The target was an intracellular protease/amidase from the Terrabacteria group, possibly a single domain of a larger protein. Its binding site ran from an exposed strand and the adjoining loop across a largely hydrophobic helical surface. The binder was a 76-residue minibinder with three helices and a short strand.

Target sequence: MKHRRYCFLPGADNWKDPMNGPIIEKAKQLLNAGGNVAAICGATLALGDAGLLDDRQHTSNSLEYLNLFSPSYKGAARYKNEKIVTDGNLITTGSAGAIELAREVIALLGLFAEETLEAWYNYFTSGDPKYFYAMMETLQDSNS

Starting binder sequence: SLEELLEEMVEEFRAYKEEGIPPAFEVDEEDEDDEAERIYAAFKIQFVAEAHSGDPEAQLAKIRTMMEALEERLSQ

Computed backbone of the complex, before any changes:
Amino acid sequence: MKHRRYCFLPGADNWKDPMNGPIIEKAKQLLNAGGNVAAICGATLALGDAGLLDDRQHTSNSLEYLNLFSPSYKGAARYKNEKIVTDGNLITTGSAGAIELAREVIALLGLFAEETLEAWYNYFTSGDPKYFYAMMETLQDSNS
Amino acid sequence: SLEELLEEMVEEFRAYKEEGIPPAFEVDEEDEDDEAERIYAAFKIQFVAEAHSGDPEAQLAKIRTMMEALEERLSQ
């Protein structure tokens, strides 16, 4: 079966706790098989310790954050100081890139049409009600 | 249903906040014949992504308001 899937690893302070080992092992299996993983903030530390950032472009809260809190991390040469980094089947962000991560995953899964996605993003980043109504209009056009 | 989705999101957030269980989930790119299911999946992704970077209860309230408006319009 060839459905596009994402394993989404949200921010947490305890990703390196051994209780999370099975989830990190699943992320490793998915990435190695060409499956998709999205990780934010503290989840990037666990990926770094598991060696999953060494050969992939990625970001986090900062390079220093990875160097300090991910002791097995060897991926500095591929670190990008950007809000969100996508390298094929891996998307990474620091804590400040949460809505951008959601935007990218929603887009890649095709859950919103592009016009709907733009209105959604603008509404939830600005709070301006004109984008709320714009989003509603785009969804109405796809239905009767 | 919207109510079931919102209850899952609240419970998942509570487990994370109180028990330290990180909410990881898989989302499929299913060829959805139901636009409502795609919308629900998108808002779940948004909620889980933002739960740890701001005020998640405020975000859930905004999402609930938008989803309730969508369901009302679709039921017309």

All structures and binding effects described here were computed and remain to be tested experimentally. Each design added binder mutations to the running best, initially the starting binder. Because mutations came in groups, their individual contributions could only be inferred.

Design 1 combined V27L in the strand, E32L in the following loop and E35Q in helix 2. V27 had paired with the backbone of target Y6 and touched L109, E32 had no steady partner, and E35 had hydrogen-bonded to target S142. With these mutations, the binder's predicted hold on the target tightened. L27 kept the pairing and met target F8, while L32 reached target L111. The added nonpolar contact may have outweighed the loss of the S142 bond. All three mutations were carried forward.

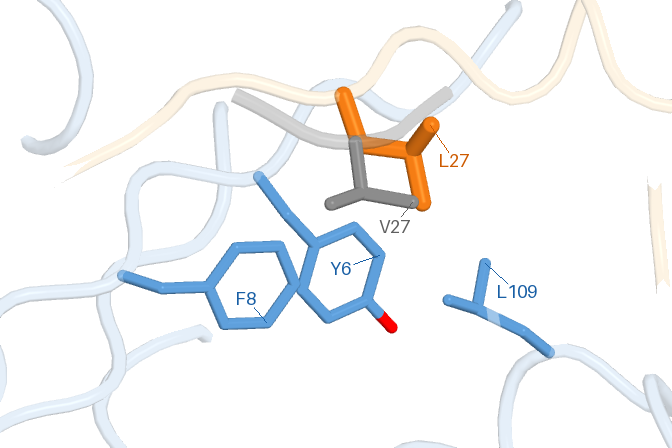
V27L beside target Y6, F8 and L109, with the old side chain in gray, the new one in orange and target residues in blue. Here and below, any dashes link polar atoms that lie close in one sampled model; the text counts only contacts that most of the models share.

Design 2 introduced Y16F in helix 1, P22L in the loop before the strand and L70I in helix 3. Y16 had contacted target A12 and D13, P22 target A12, W15 and N20, and L70 target M136 and L139. Computationally, this binder bound favorably compared with the running best. F16 gave up the hydrogen bond to D13, and I70 kept the same partners. L22 exchanged A12 for target I23, plausibly because leucine reached farther across this hydrophobic patch. The design became the running best.

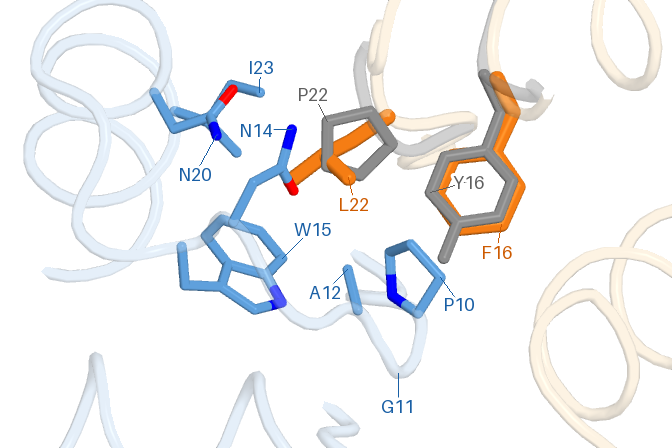
P22L and Y16F near target A12, W15, N20 and I23.

Design 3 paired two reversions, L22P and I70L, with T65S in helix 3. L22 had touched target W15, N20 and I23, I70 target M136 and L139, and T65 target F132. Modeling suggested that the binder lost affinity. P22 no longer reached I23, S65 only grazed F132, and binder Q46 lost its hydrogen bond to target W120. Reduced nonpolar coverage was a possible cause, and the mutations were discarded.

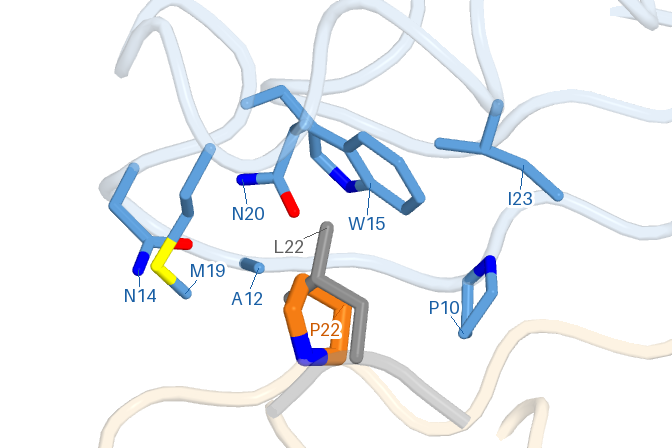
L22P near target A12, W15, N20 and I23.

Design 4 carried E29W just after the strand, Q35L in helix 2 and I63W in helix 3. E29 had formed a salt bridge with target R4, Q35 had skimmed target L139, and I63 had touched target F124. The binder was expected to bind less tightly. W29 spread over target H3, R4 and L109, L35 met L139, and W63 stayed at F124. However, the salt bridges to target R4 and R5 disappeared, suggesting that extra hydrophobic bulk did not replace charge pairing at this basic edge.

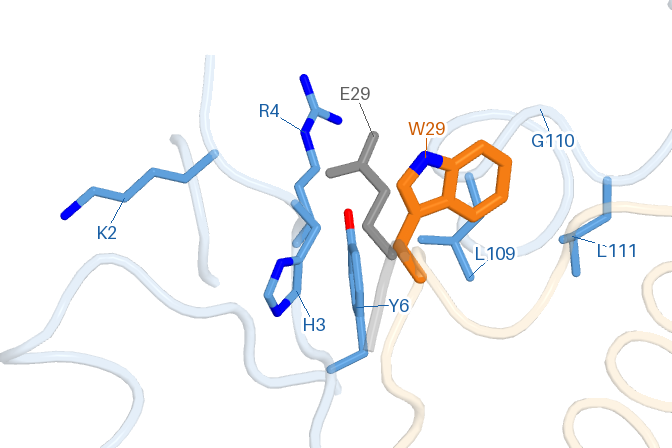
E29W beside target H3, R4 and L109.

Design 5 made Q46L in helix 2, with A69D and I70R in helix 3. Q46 had hydrogen-bonded to target W120, A69 had touched target F132, and I70 target M136 and L139. The modeled grip on the target loosened. L46 added contacts with target I99 and A102 but could not form the hydrogen bond. D69 left F132 and R70 left L139, as might be expected of charges placed against a nonpolar surface.

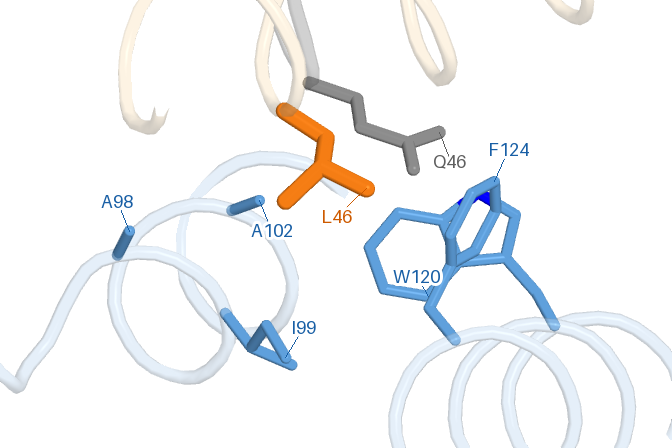
Q46L among target I99, A102, W120 and F124.

Design 6 combined A24V just before the strand, F25D within it and E50Q in helix 2. F25 had paired with and rested against target F8, while A24 had only brushed target F8, L9, P10 and I23, and E50 target A98 and I99. In the calculations, this binder compared favorably with the running best. V24 settled against I23, and Q50 remained peripheral. D25 kept the backbone pairing and hydrogen-bonded to target Y6, which also gained contacts with binder L27 and I45. Better engagement of Y6 may have repaid the loss of the aromatic ring. This design became the running best.

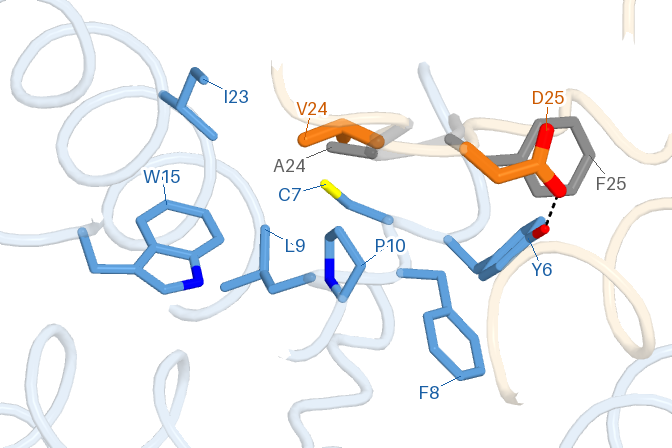
A24V and F25D near target Y6, F8 and I23.

Design 7 introduced E26A in the strand, E29S after it and H52M in the loop following helix 2. E26 had grazed target Y6 and C7, E29 had formed a salt bridge, now with target R5, and H52 had touched target G11 and A12. Modeling indicated a large loss of affinity. A26 and S29 had no steady partners, and M52 made only glancing contact. Binder G20 also lost its backbone hydrogen bond to target N14, and L22 left W15 and N20, suggesting that both ends of the site had weakened.

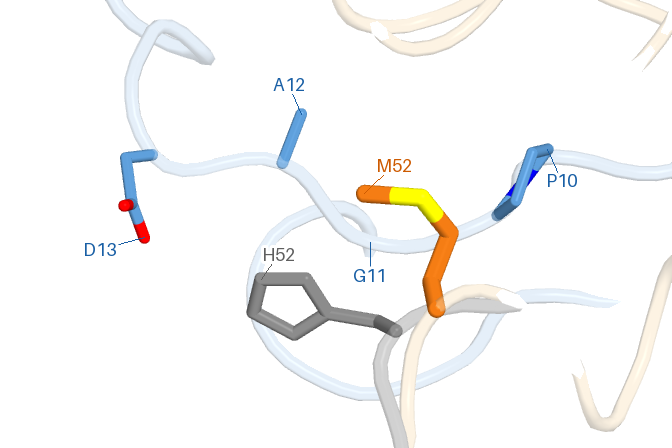
H52M beside target P10, G11 and A12.

Design 8 carried D28K after the strand, I45F in helix 2 and L74E in helix 3. D28 had been loosely near target H3 and R5, and L74 near target N143, whereas I45 had nestled among target Y6, F8, A102, V105 and I106. The binder was expected to bind far less tightly. K28 placed a positive charge next to R5, E74 made no steady contact, F45 lost A102 and I106, and binder D25 lost its bond to Y6. Charge repulsion and a poorly fitting ring were both plausible causes.

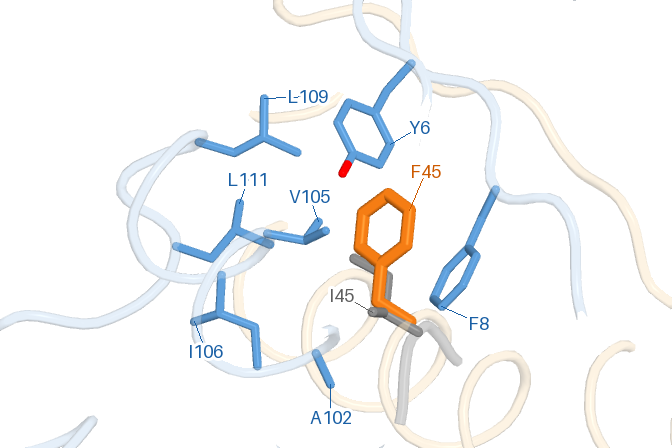
I45F among target Y6, F8, A102, V105 and I106.

Design 9 made E26R in the strand, L32K in the following loop and R38E in helix 2. E26 had lightly touched target Y6 and C7, L32 had grazed target L111, and R38 had rested on L111. The predicted hold became much looser. E38 stayed on L111, K32 moved to target H3, and R26 found no steady partner. The binder shifted and lost contacts with target N14, W15 and N20, perhaps because the added positive charges suited the target's basic N-terminal segment poorly.

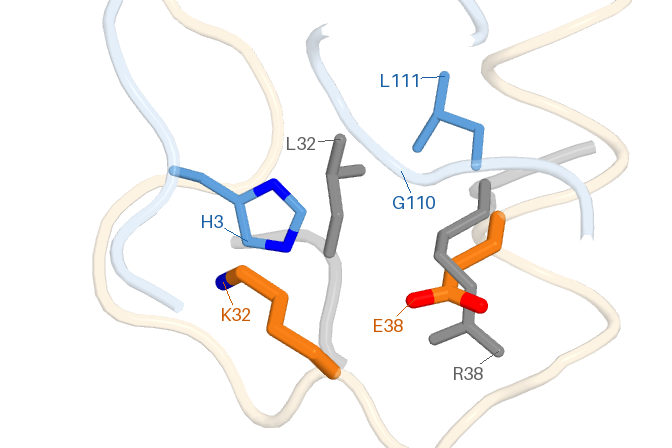
R38E and L32K near target H3, G110 and L111.

Design 10 combined L22H in the loop with K62Y and A69F in helix 3. L22 had lain against target W15 and N20, K62 had skimmed target F124, and A69 had touched target F132. Computationally, the binder bound very unfavorably relative to the running best. Y62 hydrogen-bonded to target Y123 and F69 kept F132, but H22 moved to target P10. The backbone bonds to target Y6, F8 and N14 were lost, which probably outweighed any gain along helix 3.

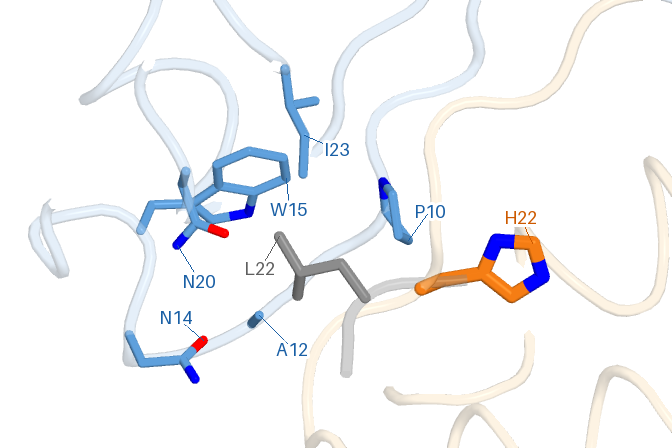
L22H near target P10, W15 and N20.

Design 11 introduced the loop mutations L22F and E29T, with R73K in helix 3. L22 had contacted target W15 and N20, E29 had paired with target R5, and R73 had touched target M136 and hydrogen-bonded to Q140. Modeling suggested that affinity fell. F22 traded its partners for target I23. T29 gained a backbone bond to target R4 but lacked the salt bridge, and K73 touched target M136 and L139 without bonding to Q140. Any of these losses could have contributed.

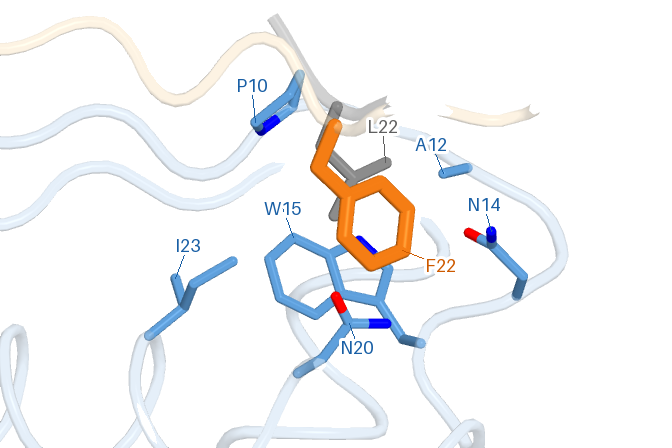
L22F near target W15, N20 and I23.

Design 12 carried L22Q and V24I in the loop and I45M in helix 2. L22 had touched target W15 and N20, V24 target I23, and I45 the pocket between the target's strand and helix. Much weaker binding was expected. Q22 made little contact, I24 extended to target C7 and L9, and M45 shifted from target F8, A102 and I106 toward L109 and L111. The backbone bonds to target Y6, F8 and N14 disappeared, suggesting that the new side chains unseated the loop and strand.

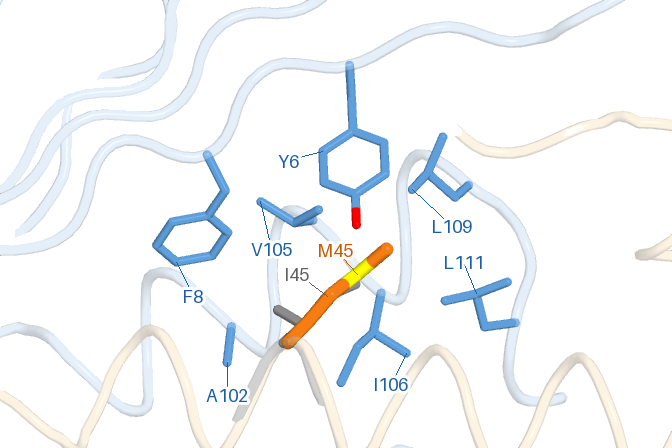
I45M among target Y6, F8, V105, L109 and L111.

Design 13 placed aromatic residues in the loop, the strand and helix 3 through P23F, E26Y and K62Y. P23 had rested on target P10, while E26 had grazed target Y6 and C7, and K62 target F124. The modeled hold loosened sharply. Y26 met C7 and Y62 bonded to target Y123, but F23 scarcely reached P10. Contacts with target F132, M135 and M136 were lost elsewhere, so the rings may have disturbed the seating of the helices.

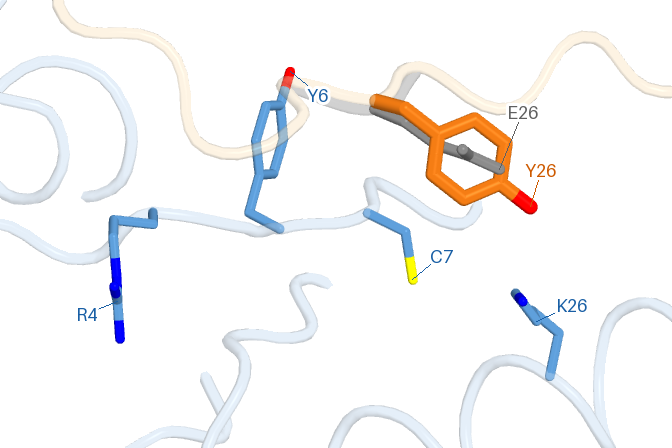
E26Y beside target Y6, C7 and K26.

Design 14 made R38A and V48I in helix 2 and M66Q in helix 3. R38 had touched target L111, V48 target F8, and M66 target Y123, F124, F132, M135 and M136. The computed binding was far less favorable than that of the running best. A38 kept L111, but I48 left F8. Q66 hydrogen-bonded to Y123 while losing F124, M135 and M136, and neighboring binder F43 lost target W120 and M135. A polar amide was probably a poor substitute for methionine in this hydrophobic cluster.

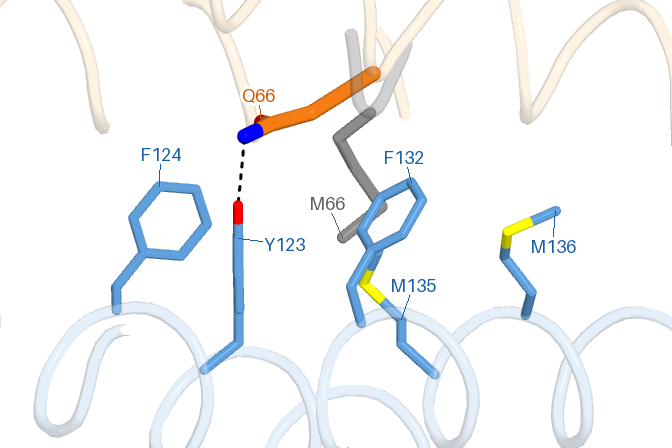
M66Q among target Y123, F124, F132, M135 and M136.

Design 15 altered helix 2 with A42W, I45L and A49F. A42 had faced target I106, L111 and F112, I45 had filled its pocket beside target F8, and A49 had touched target F8 and A98. Modeling pointed to a severe loss of affinity. No reliable binding arrangement emerged, so new contacts could not be assigned. Large rings in place of two closely packed alanines may have kept the helix from seating.

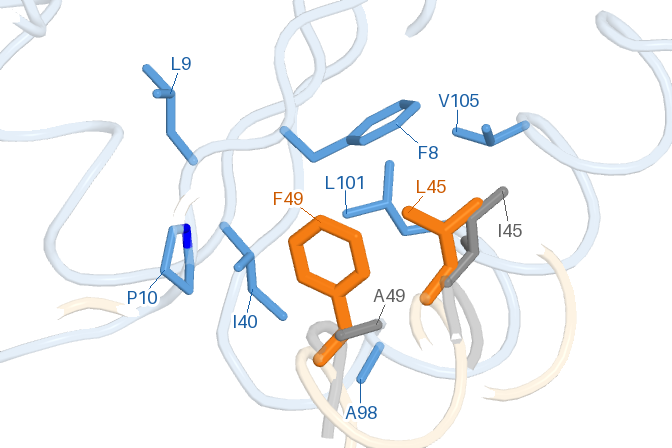
I45L and A49F near target F8, A98 and V105.

Design 16 combined L22W in the loop with F43Y and I45R in helix 2. L22 had touched target W15 and N20, F43 target W120, F124 and M135, and I45 its nonpolar pocket. The binder was expected to bind much less tightly, and its placement was again too uncertain to yield contacts. Burying a charge at position 45 was a likely liability, although the other mutations could not be excluded.

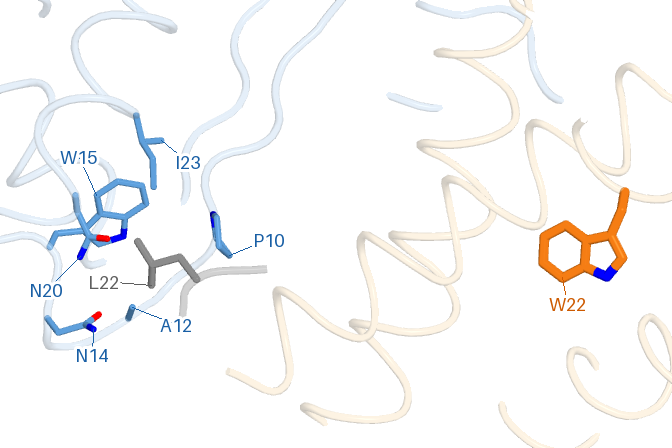
L22W, laid onto the earlier design's pose, near target W15, N20 and I23.

Design 17 introduced F43Y and I45V in helix 2 and L74V in helix 3. F43 had contacted target W120, F124 and M135, I45 had spanned its pocket from target Y6 to I106, and L74 had brushed target N143. The predicted grip weakened. Y43 lost M135, V45 lost Y6 but kept the rest of the pocket, and V74 had no steady partner. Valine seemed to preserve the fit of isoleucine without its reach, and the added hydroxyl may have suited the nonpolar cluster poorly.

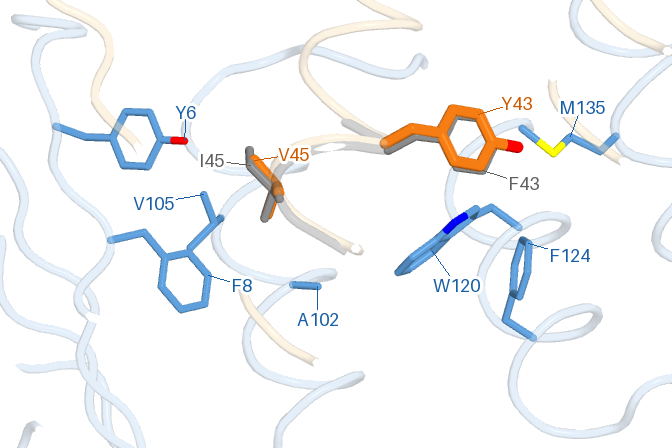
I45V and F43Y near target Y6, F8, W120, F124 and M135.

Design 18 carried L22R in the loop, F43L in helix 2 and M66Y in helix 3. L22 had touched target W15 and N20, while F43 and M66 had shared the cluster around target F124 and M135. Computationally, the binder fared far worse than the running best. Y66 gained target W120 and lost M136, but L43 and R22 made only marginal contact, and the bond to target N14 was lost. Tyrosine apparently could not compensate for the missing phenylalanine and the displaced loop.

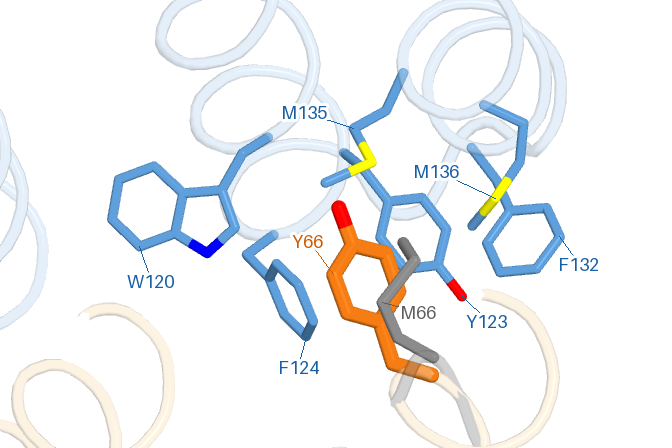
M66Y among target W120, Y123, F124, F132 and M135.

Design 6 was the best overall, with a confidently modeled interface and far better predicted binding than the starting binder. It carried Y16F, P22L, A24V, F25D, V27L, E32L, E35Q, E50Q and L70I.

Final binder sequence: SLEELLEEMVEEFRAFKEEGILPVDELDEEDLDDQAERIYAAFKIQFVAQAHSGDPEAQLAKIRTMMEAIEERLSQ

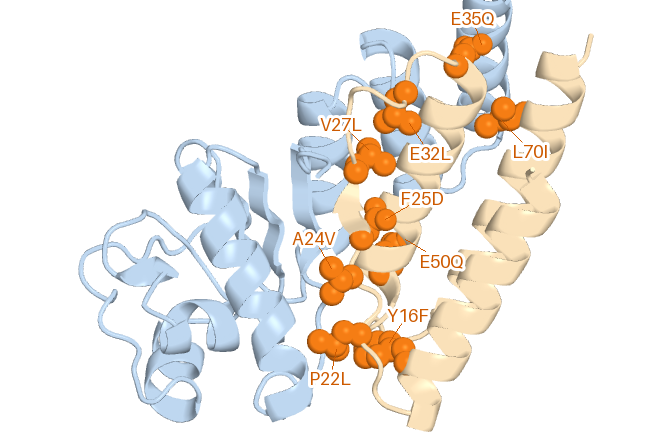
The final complex, with the target in pale blue, the binder in pale orange and side chains that differ from the start as orange spheres.

Taken together, the predictions favored a binder strand paired through positions 25 and 27 with target F8 and Y6, with aspartate at 25 bonding to Y6 and glutamate at 29 facing the basic R4 and R5 edge. In the preceding binder loop, they favored G20 bonded to target N14, leucine at 22 against target W15 and N20, and P23 and V24 against target P10 and I23. Binder helix 2 was best served by small residues at 42 and 49, isoleucine at 45 and glutamine at 46 for the bond to target W120. Binder F43, M66 and I70 supplied nonpolar cover from target W120 to L139, with binder R73 bonding to Q140 at the rim. Although no mutation was tested alone, the predictions argued against positive charges near the target's N-terminus, polar or charged groups in the hydrophobic core, and bulky rings at closely fitted positions, especially where new contacts came at the expense of backbone pairing.